# Fitting a minibinder to a pentatricopeptide repeat protein

How can a small helical protein cover a patch of greasy side chains while accommodating the polar and charged groups beside it? That is the problem at this site on a pentatricopeptide repeat-containing protein from flowering plants (Mesangiospermae). None of these binders has been made or assayed; all structures and outcomes are computed.

Target sequence, possibly a single domain: MDECEKIFSRMSDRKDDLSWNSMISGYRHNNLWYKAMVLGLFMIQRGQRLDHFTFVTVLCACASVATLERGMELHASALRARLESNVLVGGALVAMYSQCRRIDFALRVFDMMPKRNVYSWNSMISGYARHGYGEKALRLFSRMVQSGQRLDHICQCS

Starting binder, 89 residues: MSEREERRREILEELKEIAEEIREAAKENGESVYDAAARYMNSPDATYINIFGSLFVLFVEALGDRKKAAELLFETMEDYLDYLEREEQ

Predicted complex (target, then binder):
């Protein structure tokens, strides 16, 4: 907490909103997943608006840490920011809930997405397979192909 | 051997190679096969063959039946490959 307050104070002196987005991205690229998640949550709590790209980064960090409580906080923030229909945010939410072993929450997000990307399909399929639901995973795979999903745009959390 | 059967054999060999890579990576990284497969299928470089290979591993692990997994996967893969051929025309 004190570390986040020091970071926030330094960033508040800057006139460029890209500074804290860049720091979160930097933590992500250096595999400092916990720091990226904590900073993102702290910025949201301090009233900073995260763009959808930064939300995706923070959600991917949350999925890597596999913390359900923080993931639910991020989900609520995405809803307040009206980002729930963004395909990248939706895919990151699906992956986060799948990694938190709440495949039921992942499915709810997945079913409510107006459009799906290959990342969201893969996250659901691997989630079902990991939980022993092989037949459900196969049915999702068939749905993905029947939907005409292109398998060439996967870059979501990289 | 028909052209369709030859294509199936070639694809199966590629899928087996990817499956071995995934299993080896899981061993080397001390992670589950599910985690390694998910990483492979979501790689920025992933092609349709990487995705299908990762799915093959996942289905083998989840179903416990390599033959059943291959049969179900191939039917869906052939539909996708036929779709790609139509798009290239």
């Amino acid at each position: 907490m004190d570390e986040c307050e020091k970071i926030f104070s330094r960033m508040s002196d800057r006139k460029d909103d890209l500074s804290w987005n860049s720091m979160i991205s930097g933590y992500r690229h250096n595999n400092l997943w916990y720091k990226a998640m904590v900073l993102g949550l702290f910025m949201i709590q301090r009233g900073q608006r995260l763009d959808h790209f930064t939300f995706v980064t923070v959600l991917c960090a949350c999925a890597s840490v596999a913390t359900l409580e923080r993931g639910m906080e991020l989900h609520a923030s995405a809803l307040r920011a009206r980002l729930e229909s963004n395909v990248l945010v939706g895919g990151a939410l699906v992956a986060m809930y799948s990694q938190c072993r709440r495949i039921d929450f992942a499915l709810r997000v997945f079913d409510m997405m107006p459009k799906r990307n290959v990342y969201s399909w893969n996250s659901m399929i691997s989630g079902y397979a990991r939980h022993g639901y092989g037949e459900k995973a196969l049915r999702l795979f068939s749905r993905m192909v029947q939907s005409g999903q292109r398998l060439d745009h996967i870059c979501q959390c990289s | 051997m028909s052209e369709r059967e030859e294509r199936r054999r070639e694809i199966l060999e590629e899928l087996k190679e990817i499956a071995e890579e995934i299993r080896e990576a899981a061993k080397e990284n001390g992670e589950s096969v599910y985690d390694a497969a998910a990483r492979y299928m979501n790689s920025p470089d992933a092609t349709y063959i990487n995705i299908f290979g990762s799915l093959f591993v996942l289905f083998v692990e989840a179903l416990g039946d390599r033959k059943k997994a291959a049969e179900l996967l191939f039917e869906t893969m052939e539909d996708y490959l036929d779709y790609l051929e139509r798009e290239e025309q």

Each variant is compared with the reference, the best design so far. Residues numbered 99 and above belong to the target, and lower numbers to the binder.

## The helical face and its adjoining loop

Binder Lys68, in helix 4, forms a salt bridge with target Glu135. Does K68Q improve recognition? No, predicted recognition worsens. No reliable binding arrangement emerges, perhaps partly because neutral glutamine cannot form the charge pair.

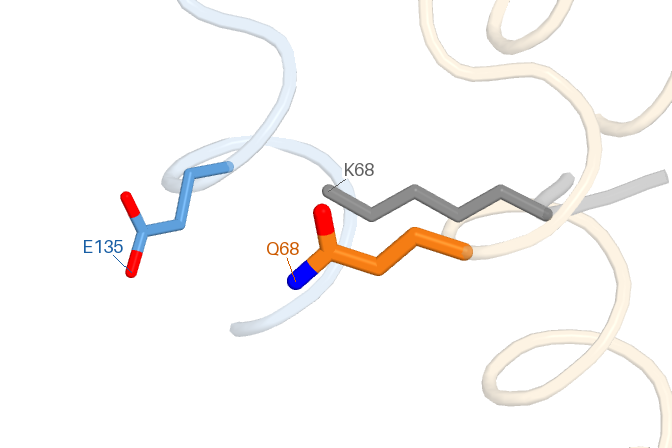
K68Q beside Glu135, with the old side chain gray, the new one orange and target residues blue. These views use one predicted model apiece and draw its polar contacts as dashes; the text follows the consensus of the predictions, so the two can differ.

Phe59, in helix 3, rests against target Ile125, Ala137, Leu138 and Phe141. Would ordering F59Y give us a better binder? No, it is predicted to be much worse. Its placement is uncertain, but the added hydroxyl plausibly lacks room or a hydrogen-bond partner in these nonpolar surroundings.

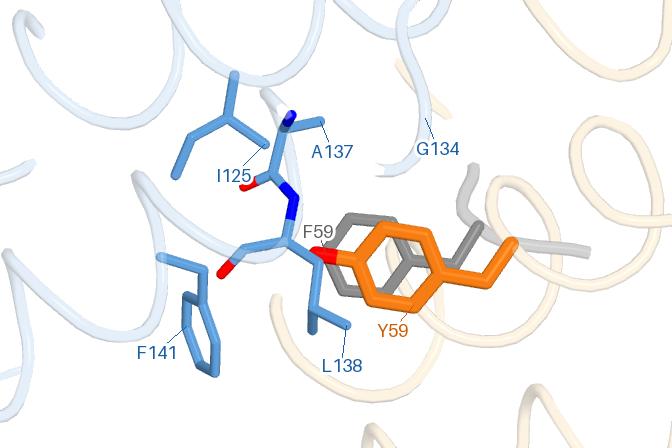
F59Y among target Ile125, Gly134, Ala137, Leu138 and Phe141.

Thr76, in helix 4, contacts target Phe141 and Val145. How would T76V change the interaction? It is expected to weaken it, and the complex cannot be modelled with confidence. Valine is similar in size and greasier, so the old contacts do not explain the loss.

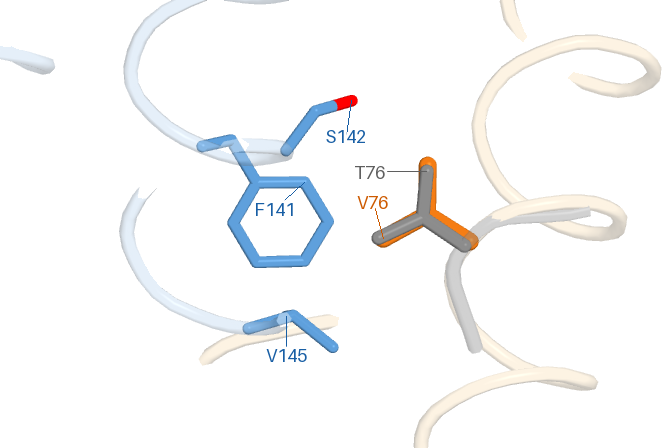
T76V with target Phe141, Ser142 and Val145.

Met41, in helix 2, lies against target Asn122 and shares a backbone hydrogen bond with it. If we swap in M41K, does the binder hold on differently? Yes, its predicted hold is far weaker. No dependable arrangement is found; partly burying lysine's charge may be costly.

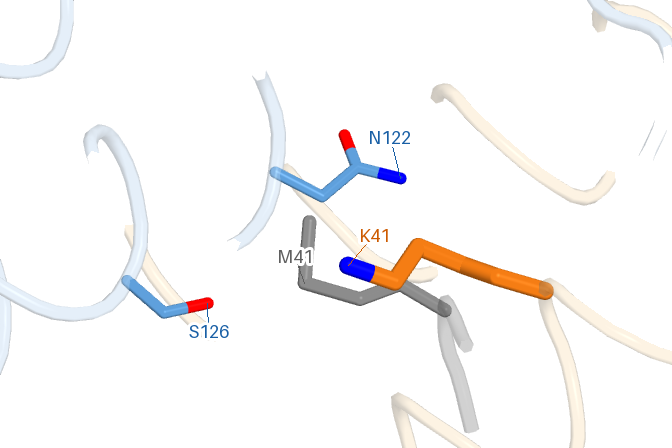
M41K near target Asn122 and Ser126.

Leu72, in helix 4, touches target Leu138. Should L72W bind worse than the reference? Yes, the prediction is worse. Tryptophan keeps Leu138 and also reaches Phe141, so the extra contact brings no net benefit, possibly because the large ring crowds its neighbors.

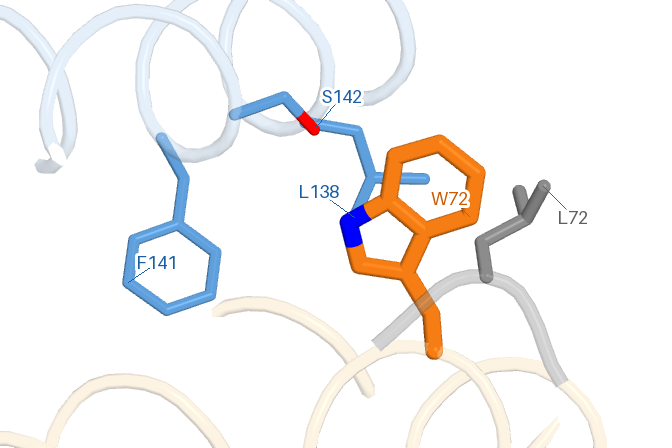
L72W with target Leu138, Phe141 and Ser142.

Pro44, in the loop between helices 2 and 3, grazes target Ser158. How would binding shift with P44V? It is predicted to weaken, and the binder's position becomes uncertain. So light a contact explains little, though proline's rigid ring may help shape the loop.

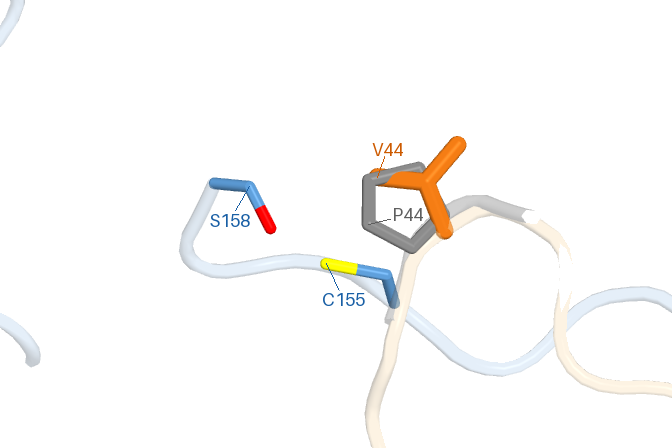
P44V near target Cys155 and Ser158.

## Helix 2 and the rim of the interface

Ala38, in helix 2, only brushes target Ser126. Does A38E improve recognition? Yes, predicted recognition improves. Glutamate lies against Ser126, hydrogen-bonds to it and to Gln99, and forms a salt bridge with Arg130. Reaching these polar partners probably outweighs the lost contact between binder Leu58 and target Ala129. The A38E variant becomes the reference.

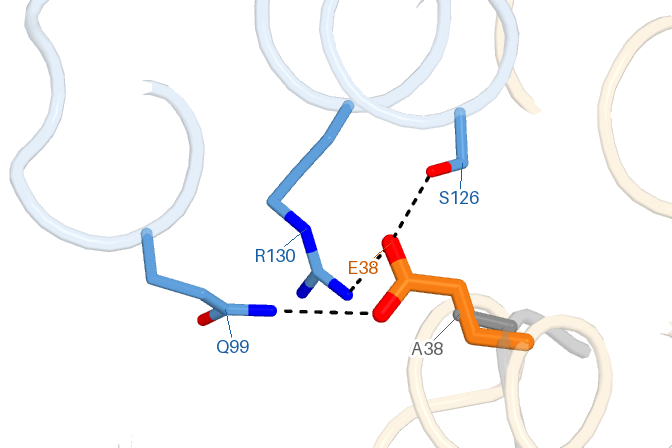
A38E with target Gln99, Ser126 and Arg130.

Ala46, in the loop before helix 3, lightly touches target Leu151, Asp152 and Ile154. Would A46I give us a better binder? No, a far worse one is predicted. Isoleucine merely skims Val118 and Leu151. Binder Tyr48 loses its backbone hydrogen bond to Leu151, Ile51 leaves Ile154, and Tyr83 leaves Arg150. The branched side chain may disturb the fit against this target loop.

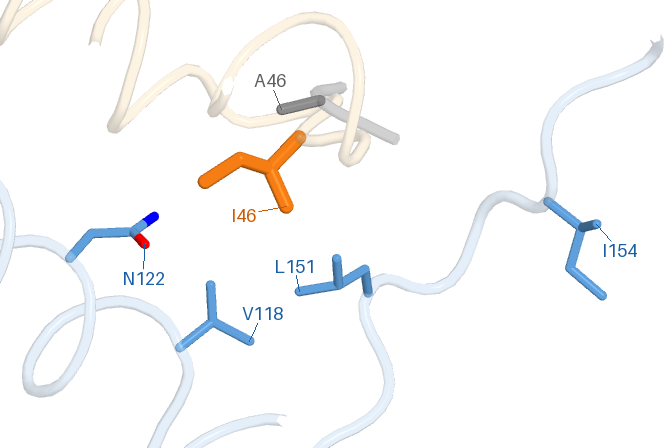
A46I with target Val118, Asn122, Leu151 and Ile154.

Tyr34, in helix 2, covers target Ala129 and Arg130. How would Y34D change the interaction? It should weaken it, according to the prediction. Aspartate hardly reaches Arg130, and the binder shifts. Helix 3 gains contacts with Ala129 and Arg130 but loses others with Leu151 and Ile154, including the Tyr48 hydrogen bond. An opposite charge seems a poor replacement for the ring's broad surface.

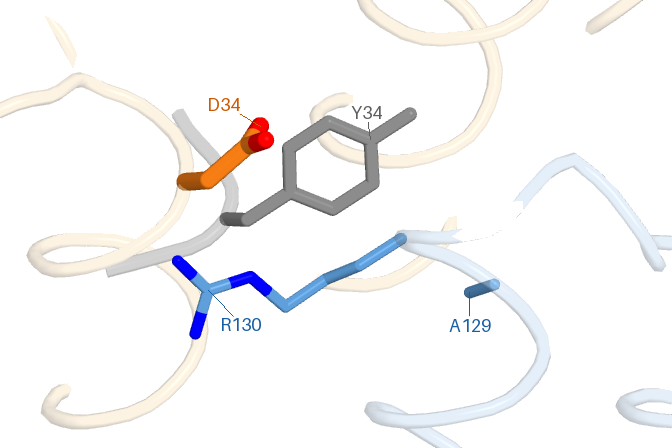
Y34D beside target Ala129 and Arg130.

Leu63, in helix 3, sits against target Gly134 and Leu138. Does the binder hold on differently with L63R? Yes, its computed hold is much weaker, with no trustworthy placement. Although target Glu135 is nearby, a long, charged arginine probably fits this nonpolar spot badly.

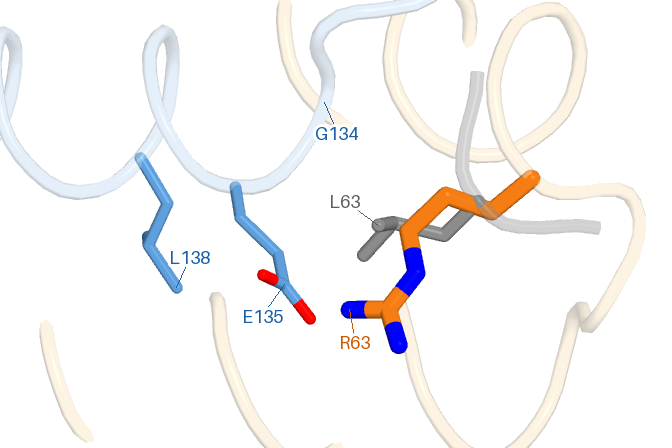
L63R with target Gly134, Glu135 and Leu138.

Glu38 links helix 2 to target Gln99, Ser126 and Arg130. Should E38V bind worse than the reference? Yes, it is expected to. Valine only grazes Ser126. Helix 3 gains contacts with Ala129 and Gly134, while Tyr34 leaves Ala129 and both Phe52's contact and Tyr48's hydrogen bond with Leu151 disappear. Losing the carboxylate's polar bonds is the likely cause.

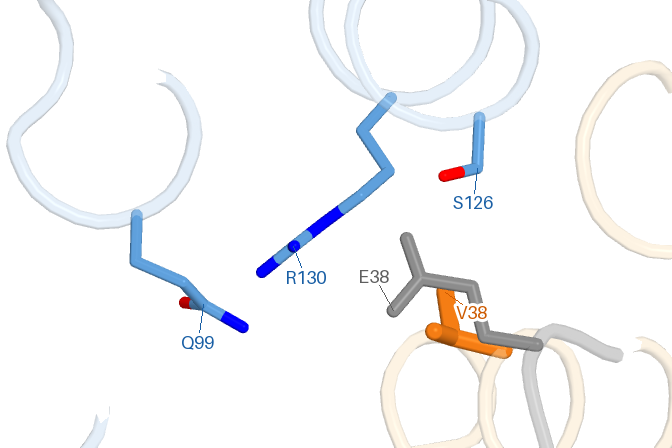
E38V with target Gln99, Ser126 and Arg130.

How would binding shift with E38L, which replaces that same glutamate and its bonds to Gln99, Ser126 and Arg130? It is predicted to weaken greatly, leaving no convincing model of the complex. Alanine, valine and leucine all trail glutamate, suggesting that this position needs polar partnering and that nonpolar bulk cannot stand in for it.

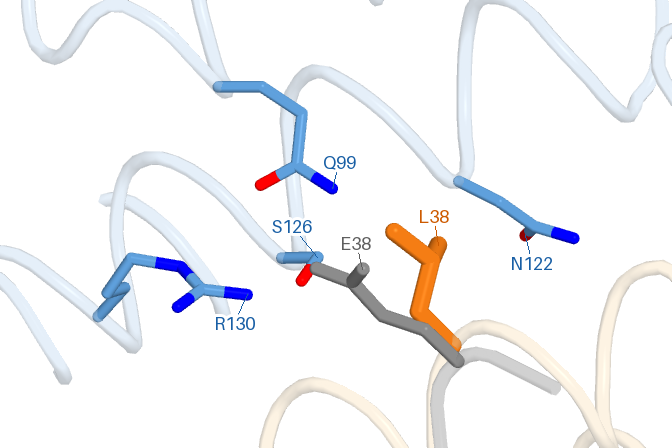
E38L with target Gln99, Asn122, Ser126 and Arg130.

Back at Tyr34, which covers target Ala129 and Arg130, does Y34L improve recognition? No, predicted recognition worsens. Leucine rests on Arg130 and a backbone hydrogen bond forms with it, but the Ala129 contact is gone. Since aspartate also falls short, the size and flatness of tyrosine probably matter.

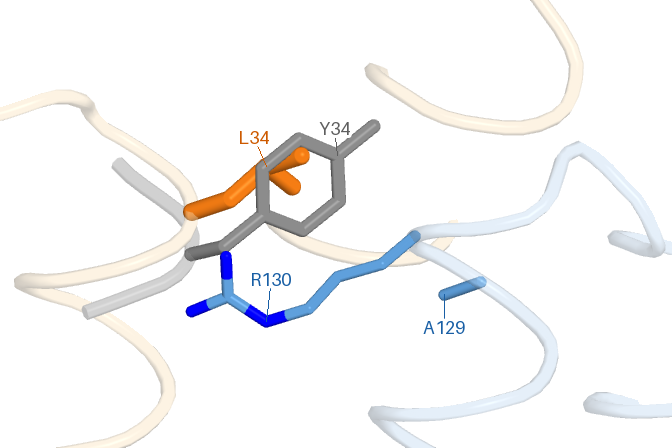
Y34L beside target Ala129 and Arg130.

## Around the target's Phe141 and Leu151

Leu73, in helix 4, presses on target Phe141. Would ordering L73M give us a better binder? Yes, a far better one is predicted. Methionine keeps that contact, and binder Met77 now meets Phe141 too. The flexible, unbranched side chain may let the helix settle around the ring. The salt bridge from Lys68 to Glu135 disappears, so that pair appears dispensable here. This variant, A38E/L73M, becomes the reference.

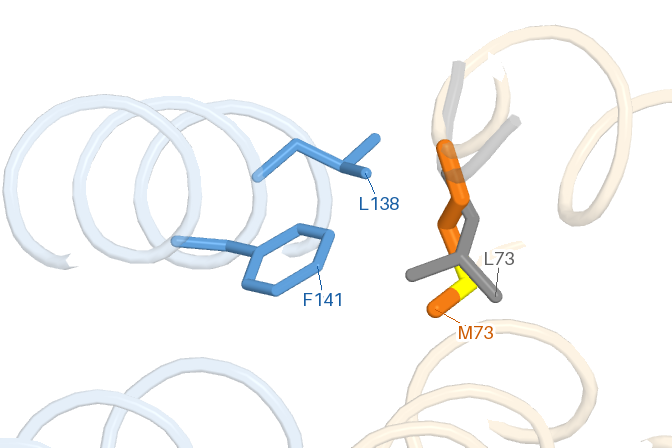
L73M with target Leu138 and Phe141.

In this reference, Ala46 brushes target Leu151, Asp152, His153 and Ile154. How would A46I change the interaction now? It is predicted to weaken it, less severely than before. Isoleucine makes only glancing contacts with the first three and none with Ile154. In both settings, the added bulk seems to find no useful pocket.

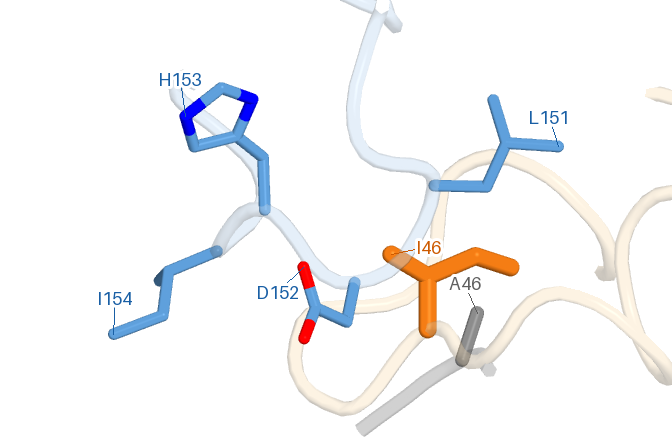
A46I with target Leu151, Asp152, His153 and Ile154.

Phe52, in helix 3, spans target Phe141 and Leu151. If we swap in F52L, does the binder hold on differently? Yes, it is predicted to hold far less well. Leucine reaches only Phe141, and the binder shifts. Tyr48 gains contacts with Phe141 and Met144, and Ala46 a backbone hydrogen bond with His153. However, Tyr48 loses its hydrogen bond to Leu151, Ile51 leaves Leu151, and Glu38 releases Gln99. The ring's reach probably keeps the two surfaces aligned.

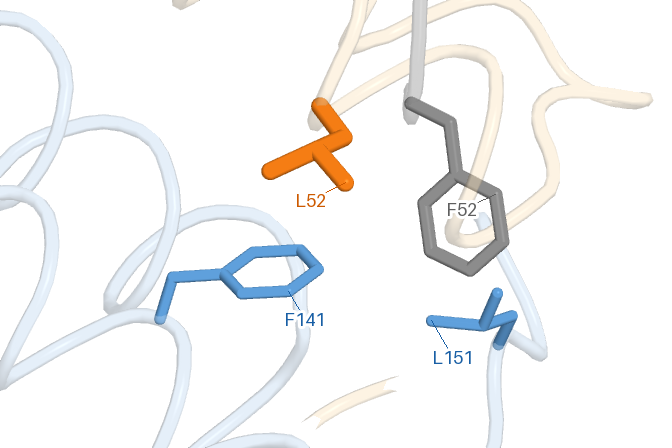
F52L with target Phe141 and Leu151.

## What this target wants

The best design overall is A38E/L73M, with a confidently modelled interface and far better predicted binding than the starting binder.

Final sequence: MSEREERRREILEELKEIAEEIREAAKENGESVYDAAERYMNSPDATYINIFGSLFVLFVEALGDRKKAAELMFETMEDYLDYLEREEQ

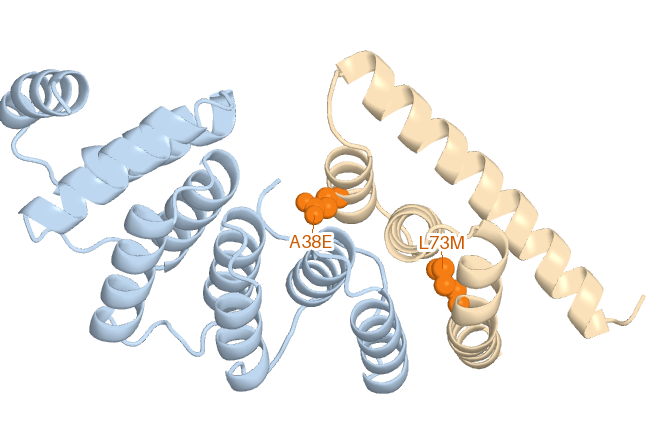
The final complex, with the target pale blue, the binder pale orange and the substituted side chains Glu38 and Met73 as orange spheres.

The predictions favor a closely fitted nonpolar core around target Phe141, Leu138 and Leu151. That means phenylalanine at binder positions 52 and 59, leucine at 63 and 72, methionine at 73 and threonine at 76. Leu55, Met77 and Tyr80 add to this surface in the model, though no variant probes them.

Along helix 2, they favor glutamate at 38 to engage target Gln99, Ser126 and Arg130, tyrosine at 34 against Arg130, and methionine at 41 against Asn122. The following loop does best with Pro44 and a small Ala46. Lysine is preferred to glutamine at 68, although its salt bridge is absent from the final model.

The predictions argue against a hydroxyl on the ring at 59, positive charge at 41 or 63, nonpolar side chains at 38, extra bulk at 46 or 72, and smaller replacements for the rings at 34 and 52.